Student: The target is a DUF306 domain-containing protein: MKSKKILLACVPLLLGACQGGGMDSHDPTVDTSGGMQGQWVLESGQADGKALNTAAGKITLNTANKDAFTGIAAINQYNAPVKIRGNTIEHTGETTTTLMAGDMEVMRLESDYIKALNATKTIRRDGDTLTLSGDGIELRYRPGS

The starting design is a 63-residue minibinder: MSEFERMKAELERLIEENKGKMTPEQREKVKEGMDLFEDLANNPGLMRVMFPQLKEMIRKYAQ

Predicted structure:
């Protein structure tokens, strides 16, 4: 009895994995993340069953930097170190902000937003909507320009 | 005692001293401010910025 032929049975389908990649010539991480890179404005958000009070202030998100999310969280500028891998957000360090004070409603929105942003795990674009999601968390953005 | 615990205790004392001088709406605003202050325990920089603002709000309401 000759050896079993694992090679034979598996190989074609393993090479089919190439086709699954759409053997794309893309760098695996690059994707046209031009689809997710850009300037965004928060349209709505929810964390743990509570809606963010987006009427209290404008929140922006810049995703153009591959190593950080940046923007304005109602009153303060923020920098959230991240890496995006496919649709996964990896938080790589502490989020920092400037330290300007504002009305309580503005500061509440900023605090709630930063907390939600730090807990996001997934990023996905669908048309003109960018959505960041996590456990009990959903942040929806529209193009800022 | 932590810096947060000292600041919280001072705010609570100030609220108790002035609660009779505030309207129900003002007391509710103060409660909202205290809830935010407590949430900032994990962000000491903003906590320190908010502390004097909240004290000032309480004193202003108690005028």
């Amino acid at each position: 009895m000759k050896s079993k032929k694992i090679l034979l049975a598996c190989v074609p389908l393993l090479l089919g994995a190439c086709q699954g990649g759409g053997m794309d010539s893309h760098d695996p991480t690059v994707d046209t993340s031009g689809g997710m890179q850009g300037q965004w404005v928060l349209e709505s958000g929810q964390a743990d069953g509570k809606a963010l009070n987006t009427a209290a202030g404008k929140i922006t998100l810049n995703t153009a930097n591959k190593d950080a999310f940046t923007g304005i969280a109602a009153i303060n500028q923020y920098n959230a170190p991240v890496k995006i891998r496919g649709n996964t957000i990896e938080h790589t360090g502490e989020t920092t902000t400037t330290l300007m004070a504002g009305d309580m409603e503005v500061m509440r929105l900023e605090s709630d937003y930063i907390k939600a942003l730090n807990a996001t795990k997934t990023i996905r674009r669908d048309g003109d909507t960018l959505t960041l999601s996590g456990d009990g968390i959903e942040l929806r953005y529209r193009p800022g320009s | 005692m932590s810096e947060f615990e000292r600041m919280k205790a001072e705010l609570e004392r100030l609220i108790e001293e002035n609660k009779g001088k505030m309207t129900p709406e003002q007391r509710e605003k103060v409660k909202e401010g205290m809830d935010l202050f407590e949430d900032l325990a994990n962000n000491p920089g903003l906590m320190r910025v908010m502390f004097p603002q909240l004290k000032e709000m309480i004193r202003k309401y108690a005028q």

Where do they meet?

Tutor: All structures and binding outcomes here are computed, not measured. The site is a target helix spanning Met104 to Lys115, with neighboring loop and strand residues. On binder helix 2, Leu36 rests against target Met107 and Arg108, and Asp39 pairs with that arginine. On binder helix 3, Leu46 meets target Leu99, Val49 meets target Ala101, and Met50 and Met57 both reach target Met104.

Student: What does the first binder mutation, Asn42Phe, do?

Tutor: Asn42, in helix 2, has no consistent target contact. The variant ranks about the same, so the start remains the running best. Phenylalanine finds no partner either.

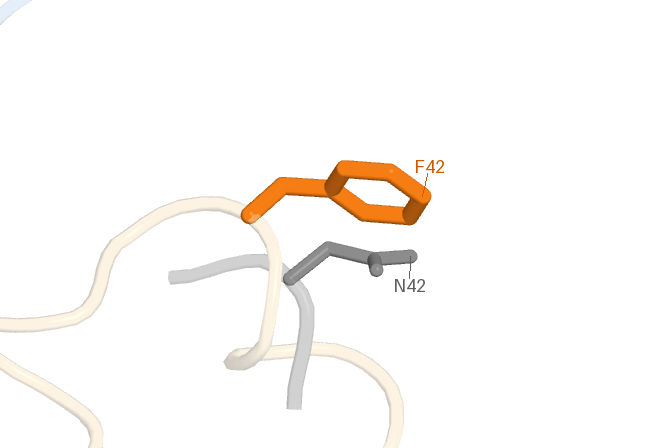
Asn42Phe, with the old side chain gray and the new one orange; target residues, blue in close-ups, are too distant to appear here. Here and below, any dashes link polar atoms that lie close in one sampled model; the text goes by what most predictions agree on, which may be fewer bonds.

Student: And Leu40Thr?

Tutor: Leu40, in helix 2, grazes target Ser111. Predicted affinity decreases sharply. The variant has no reliable pose, so I can only suggest that a smaller, polar side chain weakens local packing.

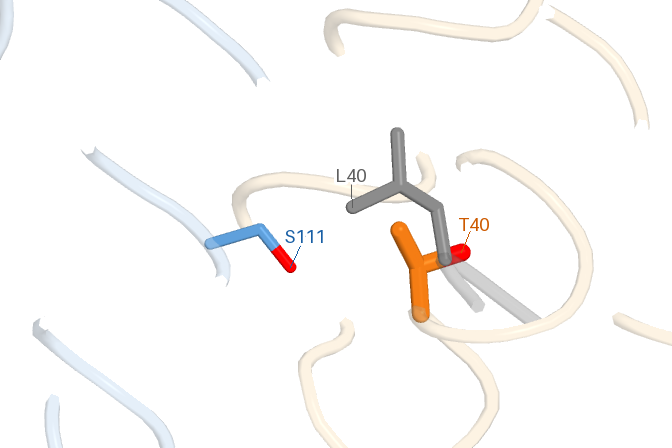
Leu40Thr beside target Ser111.

Student: What about Gly45Asn?

Tutor: Gly45, in helix 3, lightly touches target Leu99. The mutant ranks lower and cannot be placed with confidence. There may be little room for a side chain here.

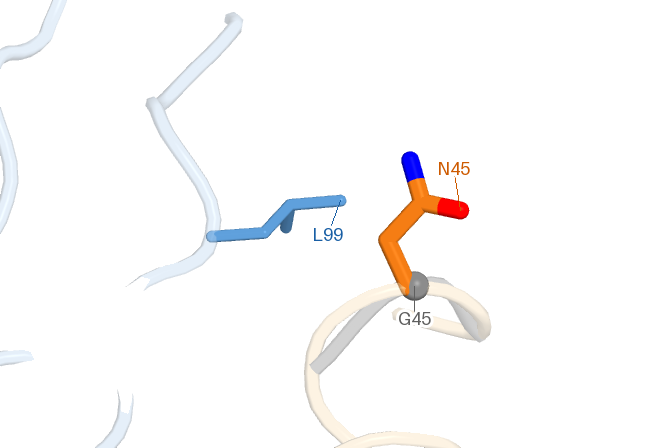
Gly45Asn laid onto the earlier design's pose, near target Leu99.

Student: How does Met57Trp fare?

Tutor: Met57, in helix 3, lies against target Met104. This step underperforms in silico. No dependable pose emerges; perhaps the rigid indole cannot fit where flexible methionine does.

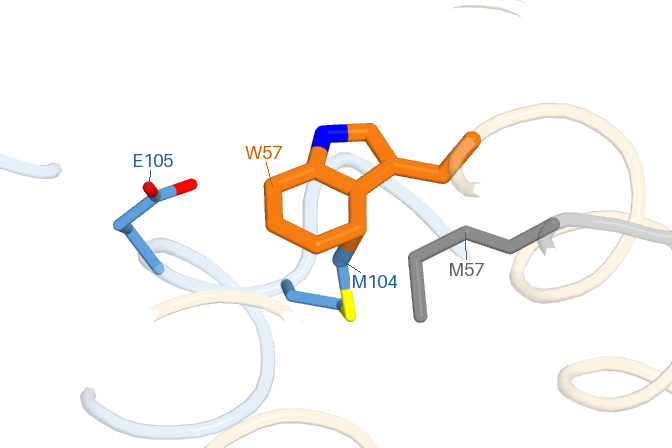
Met57Trp with target Met104 and Glu105.

Student: What happens with Asn43Leu?

Tutor: Asn43, in the loop between helices 2 and 3, has no stable target partner. Predicted affinity increases greatly, making this the running best. Leu43 settles against target Ile114, probably adding hydrophobic burial that asparagine cannot supply. Elsewhere, binder Leu46 gains target Glu110 and binder Val49 gains target Leu99, while binder Met50 loses target Met104.

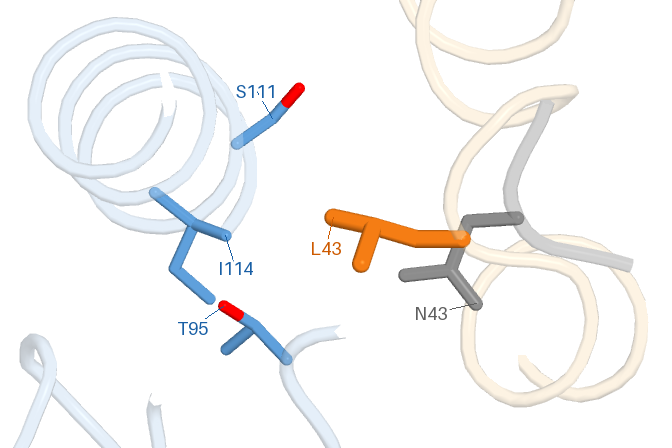
Asn43Leu with target Thr95, Ser111 and Ile114.

Student: With Leu43 carried forward, what does Asp39His do?

Tutor: Asp39, in helix 2, forms a salt bridge with target Arg108 but also sits near the target's negative Asp112. The variant comes out far behind in the prediction, with no trustworthy pose. Losing the charge pair likely costs more than easing the repulsion returns.

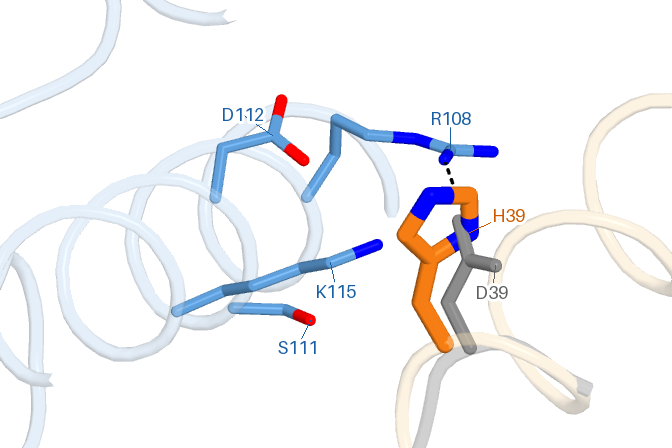
Asp39His among target Arg108, Ser111, Asp112 and Lys115.

Student: And Leu36Trp?

Tutor: Leu36, in helix 2, nestles against target Met107 and Arg108. The mutant ranks far lower. Its placement is uncertain, and tryptophan may simply be too bulky.

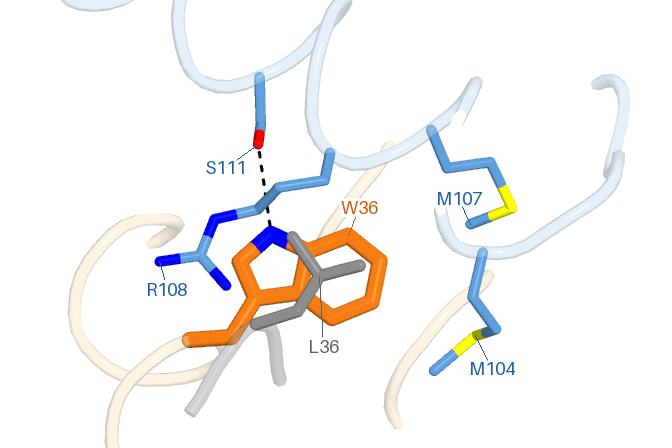
Leu36Trp with target Met104, Met107, Arg108 and Ser111.

Student: What about Met50Phe?

Tutor: Met50, in helix 3, now leans on target Met107. This step outperforms in silico and becomes the running best. Phe50 contacts both Met104 and Met107 of the target. Aromatic rings often sit well against methionine, which plausibly explains the gain.

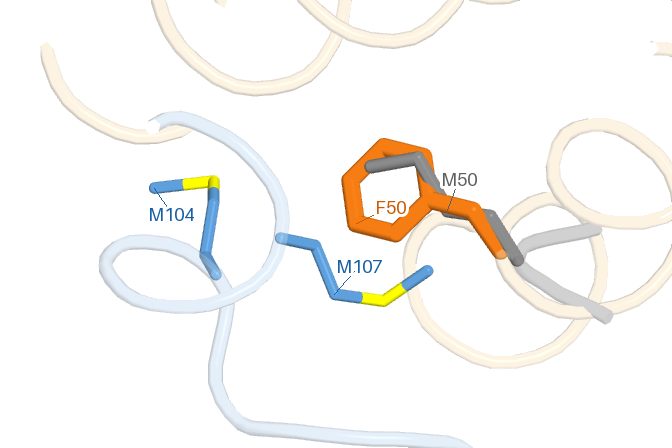
Met50Phe with target Met104 and Met107.

Student: How does Leu40Thr fare with Leu43 and Phe50 in place?

Tutor: Leu40 now sits firmly against target Ser111. Predicted affinity again decreases steeply. Thr40 only brushes that serine, while binder Leu46 picks it up and loses target Leu99. Both attempts suggest that leucine's reach, or its greater preference for helices, matters.

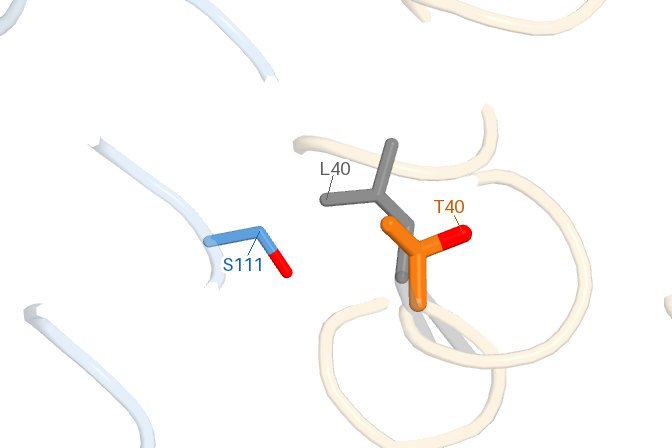
Leu40Thr next to target Ser111.

Student: What does Arg13Lys change?

Tutor: Arg13, in helix 1, makes no lasting contact with the target. The prediction is essentially level, and the mutation is not kept. Lysine preserves the charge and likewise stays out of the interface.

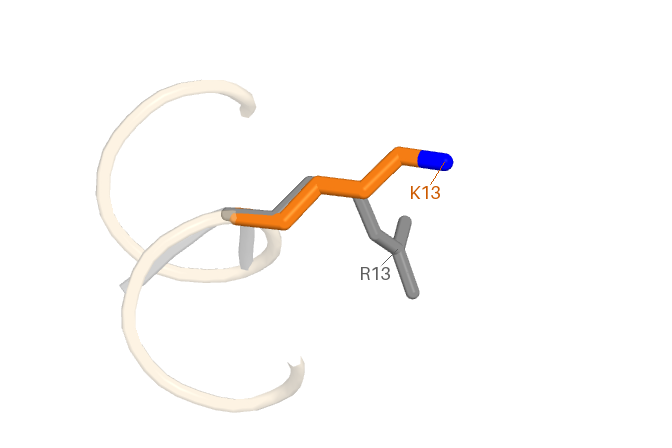
Arg13Lys, with no target residue near enough to draw.

Student: What happens with Leu36Phe?

Tutor: Leu36 still meets target Met107 and Arg108. The variant underperforms heavily in silico. Phe36 keeps both partners and adds target Met104 and Ser111, and binder Asp39 gains a backbone hydrogen bond with target Lys115 and leaves target Asp112. However, binder Leu43 trades target Ile114 for Ser111 and Lys115, and binder Leu46 loses target Leu99. The ring seems to displace more valuable packing, so extra contacts need not help.

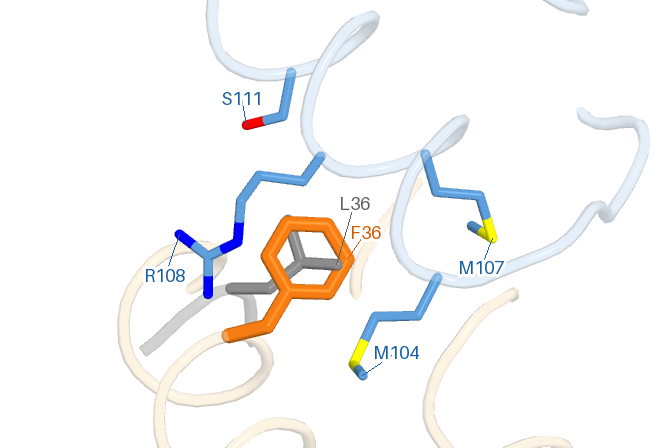
Leu36Phe with target Met104, Met107, Arg108 and Ser111.

Student: And Glu56Asp?

Tutor: Glu56, in helix 3, has no regular target partner. The ranking hardly moves, and the running best stands. The shorter acid finds no partner either.

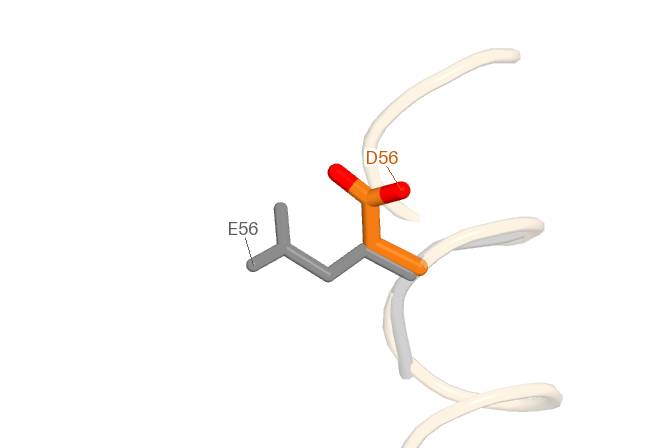
Glu56Asp, with no target residue close enough to show.

Student: What about Asp35Ala?

Tutor: Asp35, in helix 2, just grazes target Arg108. Predicted affinity is about unchanged, so aspartate stays. Alanine makes the same glancing contact, suggesting that this charge contributes little.

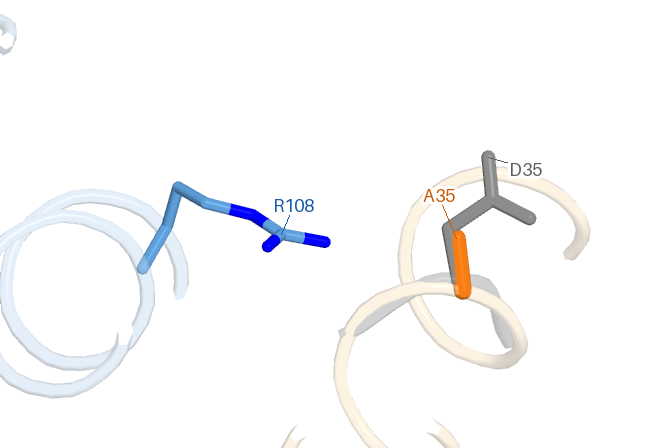
Asp35Ala near target Arg108.

Student: And Asp35Glu?

Tutor: Starting from that same faint touch on target Arg108, this step also roughly ties and is not kept. Glutamate's extra length brings no closer contact, consistent with a peripheral position.

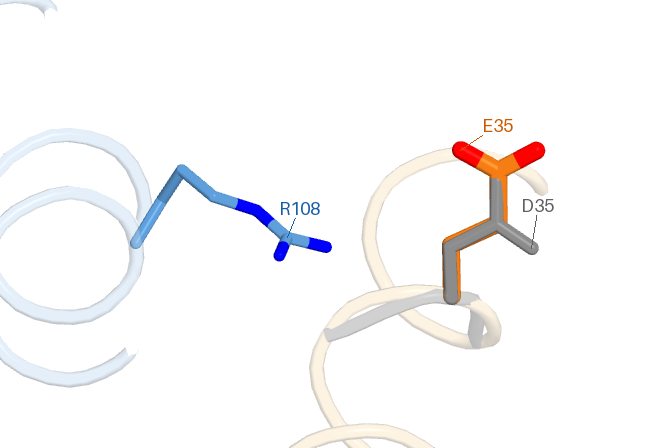
Asp35Glu near target Arg108.

Student: How does Gly33Val fare?

Tutor: Gly33, in helix 2, skims target Met104. The mutant comes out far behind in the prediction. Valine also only skims it, but the pose shifts. Binder Leu36 gains target Met104, and binder Leu43 gains target Ser111 and Lys115. Meanwhile binder Leu46, Val49 and Phe50 lose target Leu99, Ala101 and Met104, respectively. The added bulk probably disturbs how helix 3 sits.

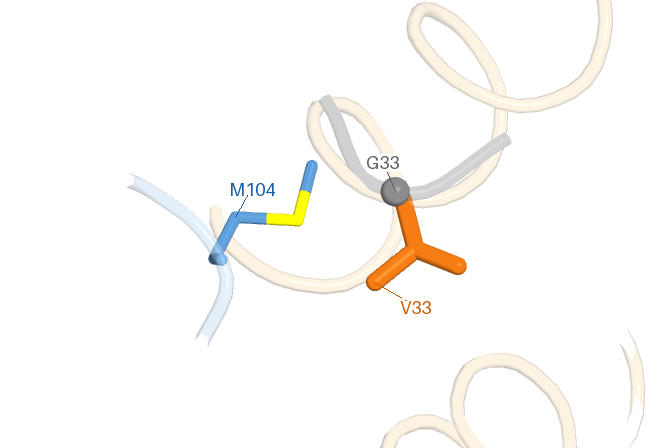
Gly33Val beside target Met104.

Student: What does Leu43Asn do?

Tutor: It restores the original loop residue, replacing the leucine that lies against target Ile114. The design ranks far lower. Asn43 hydrogen-bonds to target Thr97, while binder Leu46 loses target Glu110 and binder Val49 loses target Leu99. That polar bond apparently cannot replace the packing.

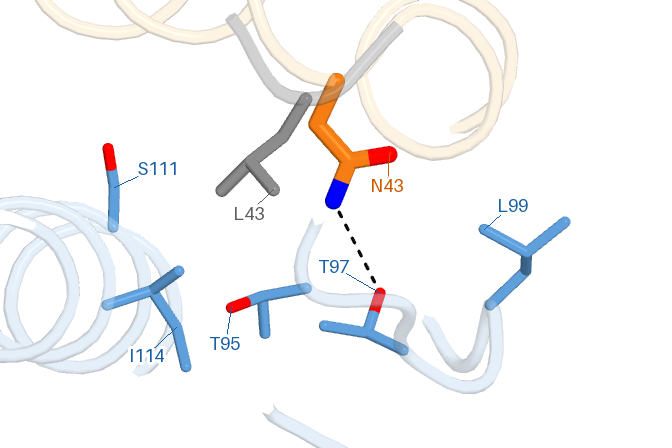
Leu43Asn with target Thr95, Thr97, Leu99, Ser111 and Ile114.

Student: And Leu46Gly?

Tutor: Leu46, in helix 3, fits among target Leu99, Met107 and Glu110. Predicted affinity decreases greatly. Glycine scarcely reaches the first two and loses the third, although binder Val49 gains target Met107. Removing the side chain likely leaves a cavity and may loosen the helix.

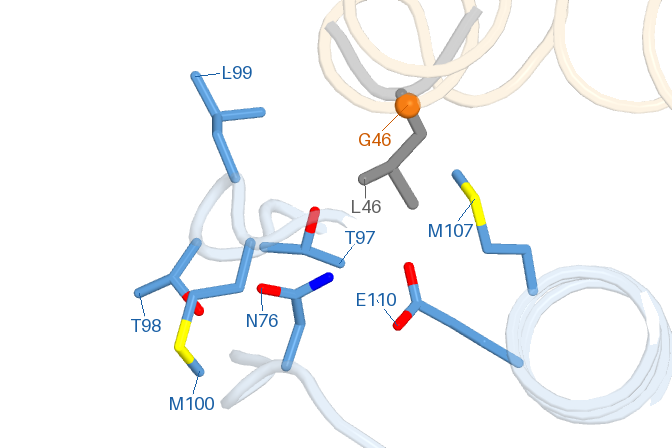
Leu46Gly amid target residues including Leu99, Met107 and Glu110.

Student: Which design is best overall?

Tutor: The one carrying Asn43Leu and Met50Phe, which ranks far higher than the start and has a confidently predicted interface: MSEFERMKAELERLIEENKGKMTPEQREKVKEGMDLFEDLANLPGLMRVFFPQLKEMIRKYAQ

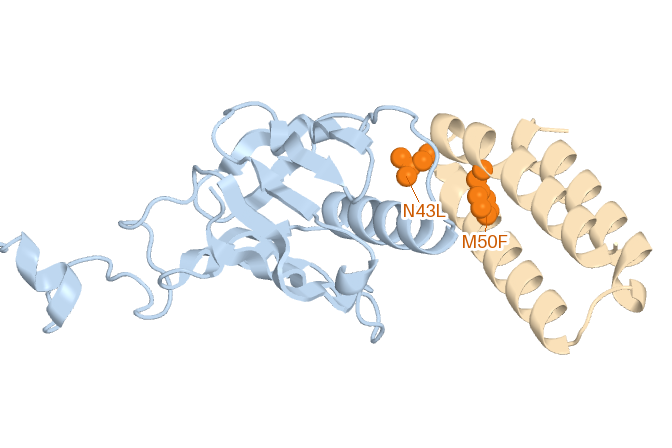
The final complex, with the target pale blue, the binder pale orange and the side chains that differ from the start as orange spheres.

Student: So what does this target want from a binder?

Tutor: The predictions favor well-fitted hydrophobic side chains: Leu36 against target Met107 and Arg108, Leu40 against target Ser111, Leu43 against target Ile114, Leu46 among target Leu99, Met107 and Glu110, and Phe50 across target Met104 and Met107. They also favor a negative Asp39 facing target Arg108. Binder Val49 covers target Leu99 and Ala101, and binder Gln53 hydrogen-bonds to the backbone of target Gly102, though no step tests either.

The mutations tried at binder positions 13, 35, 42 and 56 make little difference. The predictions favor keeping glycine at 33 and 45, and avoiding aromatic bulk at 36, tryptophan at 57, histidine at 39, and smaller or polar replacements for the leucines at 40, 43 and 46.